# Reading an antibody interface on a Cro/CI family regulator

A tryptophan sits at the center of this binding site, where the heavy and light chains of an antibody Fv both reach it. It belongs to the target, a Cro/CI family transcriptional regulator from Enterobacterales. Every structure and outcome described here comes from computation, not from experiment.

Target sequence: MLKRDLISHFGTATAAAKALGVSKSTVSLWKEIVPWQYALLAEKQTDGALTFDSKSYDKTNESAA

Starting antibody: VH: QVQLVQSGAEVKKPGASVKVSCKAFGYTFTDATIHWVRQAPGQGLEWVGWILIDSGFTNYAQKFQGRVTMTRDTSISTAYMELSRLRSDDTAVYYCARIPNNLEFDEYLDYWGQGTMVTVSS VL: DIQMTQSPSSVSASVGDRVTIACRASQSIRSYLNWYQQRPGKAPQLLIYAASTLQSGVPSRFSGSGSGTDFTLTINSLQPEDFATYYCQQGNPSSFTFGGGTKLEIK

Numbering runs sequentially along each chain and follows no antibody scheme. Antibody residues are marked heavy or light, and all others belong to the target. Each step mutates the baseline, the best design up to that point.

The tryptophan is W36, initially surrounded by heavy W50, heavy E107, light P93 and light F96. Its helix continues through Q37, Y38, L40, L41 and K44, largely covered by CDR-H2. The light chain also meets a later stretch of the target, from F52 to E62.

## Around W36 and S54

Step 1 combines heavy T33→F/heavy N102→D/light P93→A and is computed to be unfavorable. In the baseline, heavy T33 grazes Q37, heavy N102 grazes P35, and light P93 rests against W36, F52 and Y57. The variant cannot be placed reliably on the target, so its contacts offer no explanation. The starting design stays.

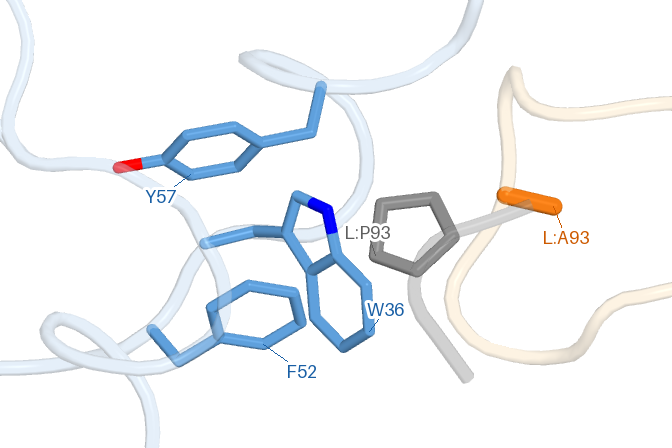
Light P93→A, overlaid on the earlier pose near W36, F52 and Y57, with the old side chain gray, the new one orange and target residues blue. Here and below, any dashes link polar atoms that lie close in one sampled model; the description keeps to bonds found in a majority of the models.

Step 2, light N92→H, is predicted to be beneficial and becomes the baseline. The asparagine in CDR-L3 has no consistent partner, whereas histidine just reaches S54. Its larger, polar ring may suit the serine hydroxyl, although so faint a contact is only a partial explanation.

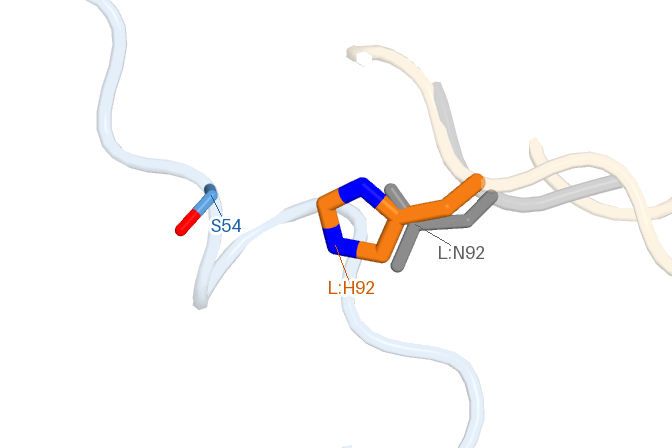
Light N92→H beside target S54.

In step 3, heavy S55→A/heavy E107→R is predicted to stabilize the complex, and both mutations are kept. The alanine in CDR-H2 skims L20, G21 and L41 as serine did, and now V22 too, a largely nonpolar patch that plausibly suits a methyl group. In CDR-H3, arginine gives up glutamate's hydrogen bond to W36 but still lies against the ring and bonds to the Y57 backbone. Heavy N101 also gains a hydrogen bond to Q37, and heavy F105 meets I33. Either mutation could carry the benefit.

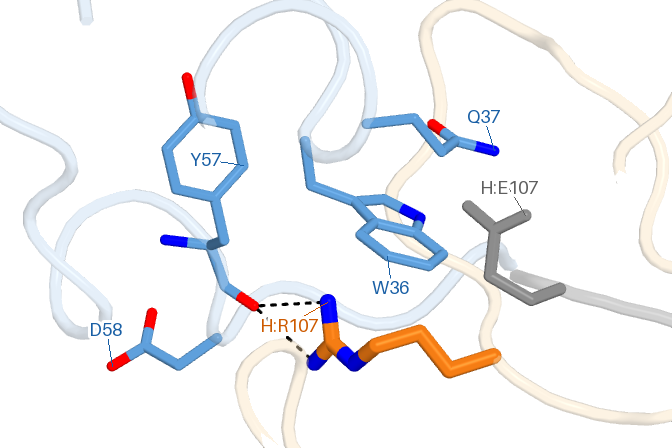
Heavy E107→R among target W36, Q37, Y57 and D58.

Step 4 tries light H92→R, which is predicted to be neutral. Where histidine only brushes S54, arginine hydrogen-bonds to it and forms a salt bridge with D58, while heavy F105 loses I33. Exposed polar pairs compete with water, which may be why the added bonds bring no net gain. Histidine remains.

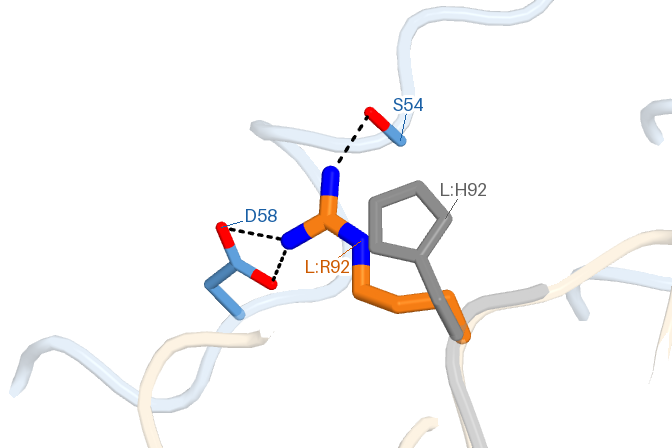
Light H92→R with target S54 and D58.

## The helix face at L40 and L41

Heavy F57→Q/heavy P100→T, in step 5, gives a far poorer predicted binder and is dropped. The phenylalanine in CDR-H2 spans L40, L41 and K44, but glutamine retains only L41. Heavy position 100 stays in marginal contact with Q37 either way. Lost aromatic cover over the helix is the likelier cause, though the mutations are not tested separately.

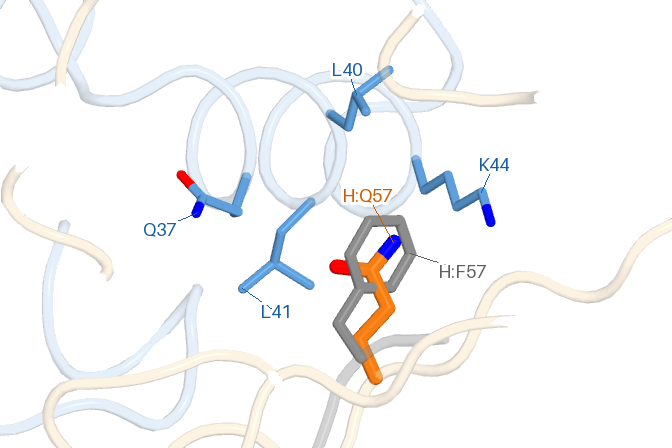
Heavy F57→Q facing target Q37, L40, L41 and K44.

Step 6 introduces light P93→N/light S94→G, a pair computed to be favorable and carried forward. Proline's packing against W36 and F52 gives way to an asparagine hydrogen bond with S54. Glycine edges up to W36 and L40, where serine had no lasting contact. Elsewhere, heavy D54 settles against Y38, heavy E104 meets I33, and the heavy D106 backbone bonds to W36, while heavy N101 loses its bond to Q37. Such scattered changes suggest that a more flexible CDR-L3 lets the whole interface adjust.

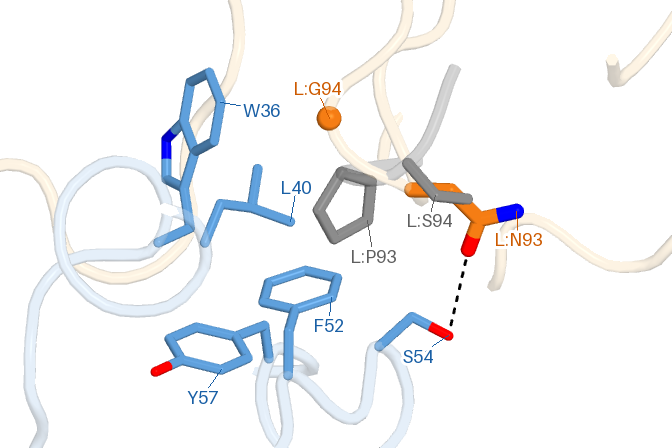
Light P93→N/light S94→G near target W36, L40, F52, S54 and Y57.

## K59 and the flanks of the helix

For step 7, heavy D106→S is predicted to make little difference and is not retained. The aspartate's salt bridge with K59 and backbone bond to W36 both disappear. Light Y32 leaves K59 and bonds to the D58 backbone, light R30 meets K55, and light N93 releases S54. The new light-chain contacts may offset the losses.

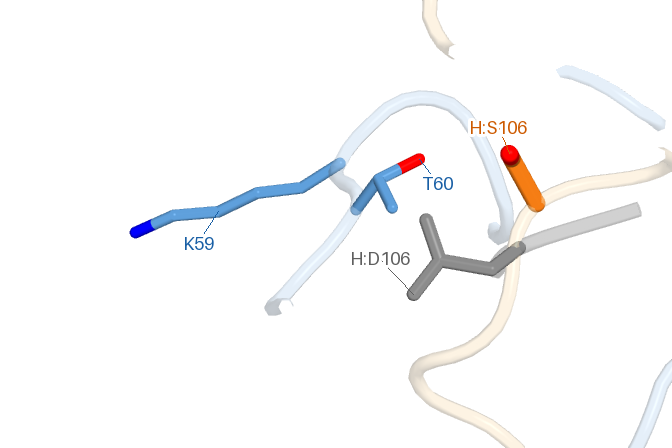
Heavy D106→S beside target K59 and T60.

Step 8, heavy F57→W, is predicted to destabilize the complex, so phenylalanine stays. Tryptophan covers the same L40, L41 and K44, but heavy W50 loses L40 and light N93 loses its bond to S54. The larger ring probably disturbs its surroundings without reaching anything new.

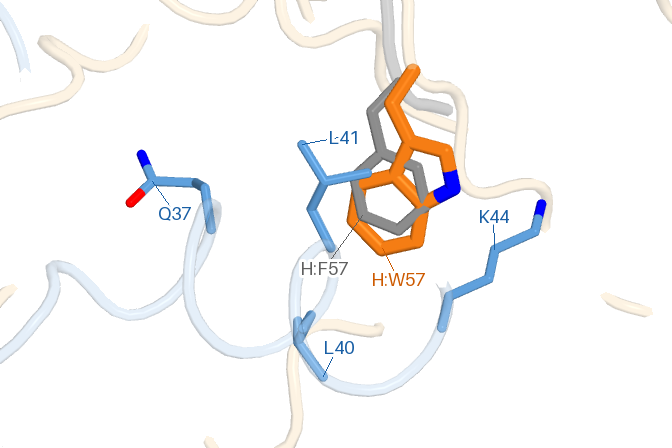
Heavy F57→W against target Q37, L40, L41 and K44.

Step 9 joins heavy A55→S/light H92→R/light G94→P and is predicted to be deleterious. Serine keeps alanine's faint contacts, and proline presses on W36, L40 and F52, more than glycine does. However, light H92 by now lies against S54 and hydrogen-bonds to it, and arginine trades this for a salt bridge with D58. Light N93 also loses S54, and light Y32 loses K59. Releasing S54 or stiffening the loop could be responsible. The baseline is unchanged.

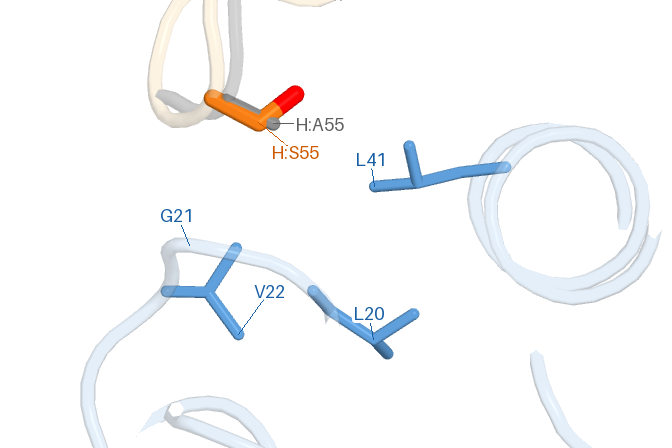
Heavy A55→S by target L20, G21, V22 and L41.

## CDR-H3 and the D58 edge

With heavy P100→L/heavy D106→S/heavy R107→K, step 10 yields a better predicted binder and a new baseline. Leucine, like proline, only grazes Q37. Serine gives up the K59 salt bridge but this time preserves the backbone bond to W36. Lysine stays against W36 without arginine's bond to Y57.

Around them, heavy N101 switches its hydrogen bond from Y38 to Q37, light Y32 moves from K59 to the D58 backbone, and light N93 loses its bond to S54. Since the serine alone is neutral in step 7, the gain presumably involves leucine, lysine or the combination.

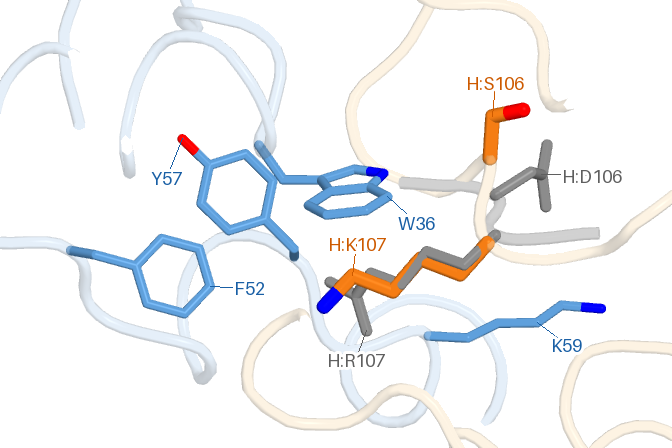
Heavy D106→S/heavy R107→K with target W36, F52, Y57 and K59.

Step 11, light R30→K/light A50→Y, is computed to be unfavorable and is set aside. Lysine in CDR-L1 reproduces arginine's packing and salt bridge with D58. Tyrosine in CDR-L2 finds no stable partner, whereas alanine lightly touches K59. These small differences do not clearly explain the result.

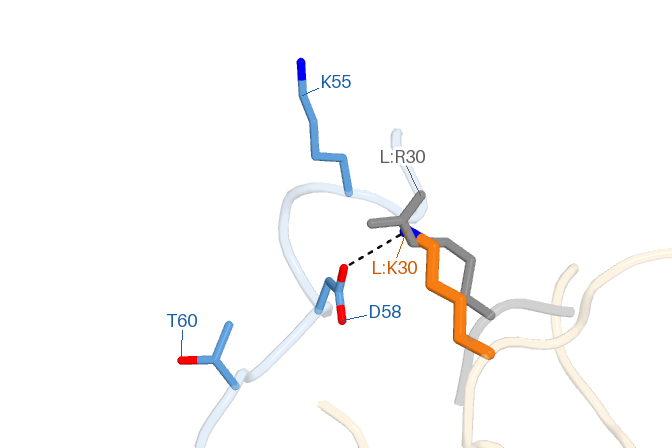
Light R30→K near target K55, D58 and T60.

## The L20 patch and the stretch from S54 to K59

In step 12, heavy A55→S/light H92→N/light G94→T is predicted to be strongly deleterious. Serine loses alanine's slight touch on V22, and asparagine reduces histidine's bond and packing at S54 to a glancing contact. Threonine leans on L40 more than glycine does, while heavy W50 comes away from W36. Weaker engagement of S54 and W36 is a plausible cause, and none of the mutations is kept.

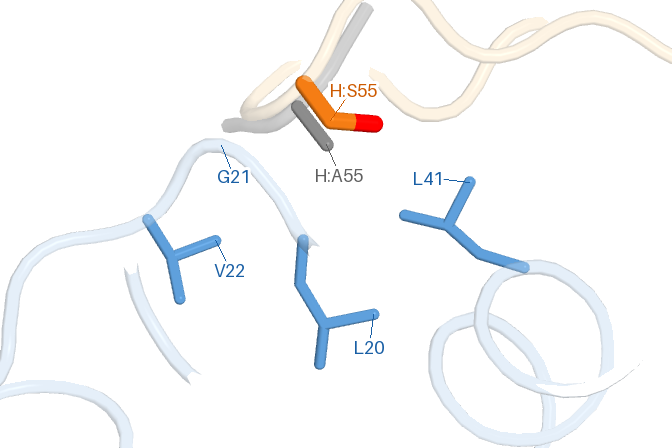
Heavy A55→S alongside target L20, G21, V22 and L41.

Step 13 makes heavy L52→N/light Y32→R, which is predicted to destabilize the complex greatly. Leucine lies across Q37 and Y38, but asparagine holds only Y38. Tyrosine hydrogen-bonds to the backbone of S54, Y57 and D58; arginine keeps the packing against Y57 and D58 but bonds only to Y57. Heavy N101 regains its bond to Y38, apparently too little to repay losses in both chains. The baseline stands.

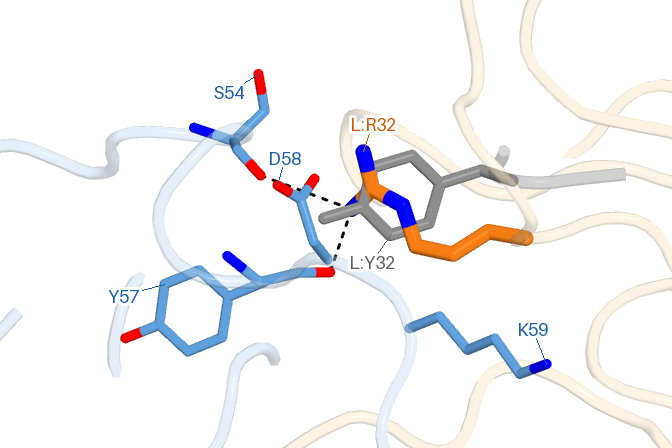
Light Y32→R among target S54, Y57, D58 and K59.

Light S31→Q/light N93→V/light F96→Y, in step 14, produces a poorer predicted binder and is discarded. Serine's hydrogen bond to D58 becomes a loose approach by glutamine to D58 and K59. Valine loses asparagine's slight contacts with L40 and F52, and tyrosine only skims W36 where phenylalanine sits firmly. Each position loosens, so any could contribute.

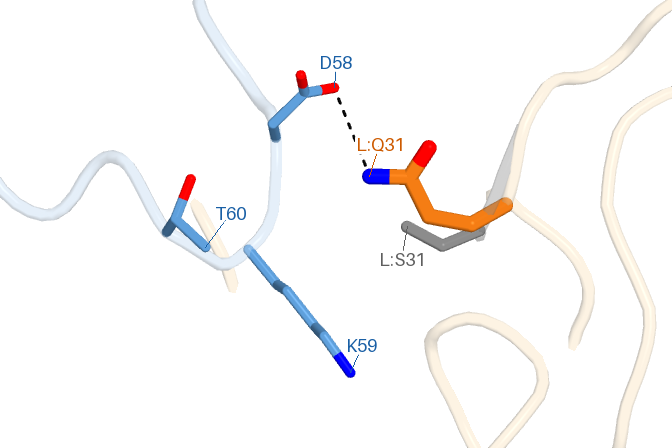
Light S31→Q beside target D58, K59 and T60.

Step 15, heavy A55→F, is computed to be highly unfavorable, and alanine stays. In place of alanine's faint contacts with L20, G21, V22 and L41, the ring presses against L20, L41 and Q45. Neighboring heavy D54 loses its packing on V22. This single mutation suggests that bulk here pushes CDR-H2 out of its preferred fit, even while making contacts of its own.

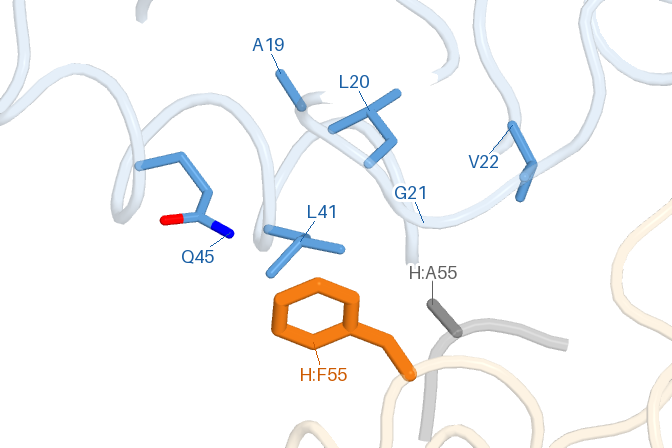
Heavy A55→F with target A19, L20, G21, V22, L41 and Q45.

Step 16 tests heavy S106→D/light H92→N and is predicted to be neutral. Aspartate restores the K59 salt bridge and keeps the backbone bond to W36. Asparagine gives up histidine's hold on S54, merely brushing it and F52. Heavy N101 switches its bond from Q37 to Y38, light R30 bonds to the S54 backbone, and light Y32 loses Y57. Gains and losses may cancel, and the baseline is retained.

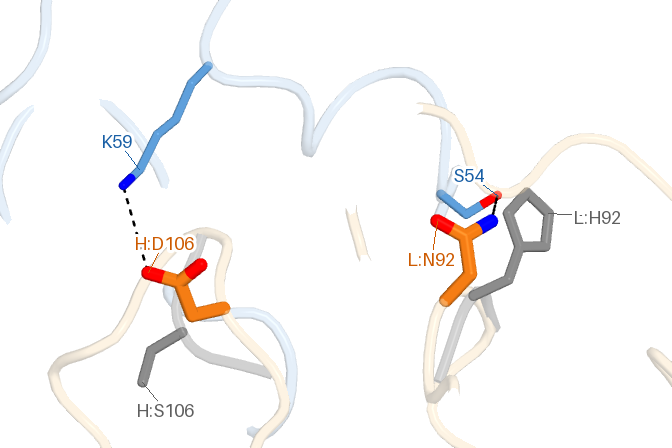
Heavy S106→D/light H92→N near target S54 and K59.

## The interface as a whole

The best design is the one from step 10, a far better predicted binder than the start, with an interface modelled at moderate confidence. Relative to the start, its heavy chain carries S55→A/P100→L/D106→S/E107→K and its light chain N92→H/P93→N/S94→G.

Final antibody: VH: QVQLVQSGAEVKKPGASVKVSCKAFGYTFTDATIHWVRQAPGQGLEWVGWILIDAGFTNYAQKFQGRVTMTRDTSISTAYMELSRLRSDDTAVYYCARILNNLEFSKYLDYWGQGTMVTVSS VL: DIQMTQSPSSVSASVGDRVTIACRASQSIRSYLNWYQQRPGKAPQLLIYAASTLQSGVPSRFSGSGSGTDFTLTINSLQPEDFATYYCQQGHNGSFTFGGGTKLEIK

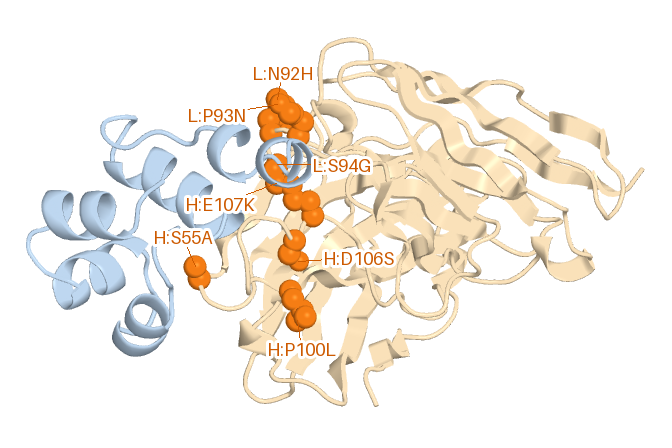
The whole final complex, with the target pale blue, the antibody pale orange and side chains that differ from the start as orange spheres.

The predictions favor a binder that surrounds W36 with aromatic and aliphatic surface, here heavy W50, light F96 and heavy K107, with a backbone hydrogen bond from heavy S106. Along the same helix, they favor leucine at heavy 52 over Q37 and Y38, and phenylalanine at heavy 57 over L40, L41 and K44. Polar partners border this packing: heavy T33 and heavy N101 bond to Q37, and heavy D54 to T26 and Y38.

From S54 to D58, the favored arrangement has histidine at light 92 against S54, tyrosine at light 32 along the target backbone, and light R30 and light S31 at D58. Small residues at heavy 55 and light 94 accompany the better designs. Many of these preferences rest on grouped mutations or modelled contacts alone, so they remain tentative.

The clearest thing to avoid is excess bulk in CDR-H2, such as phenylalanine at heavy 55 or tryptophan at heavy 57. Variants with polar replacements at heavy 52 or heavy 57 also fare much worse. An extra salt bridge to D58 or K59 brings no evident predicted gain, so the predictions appear to favor a close fit over added charge pairs.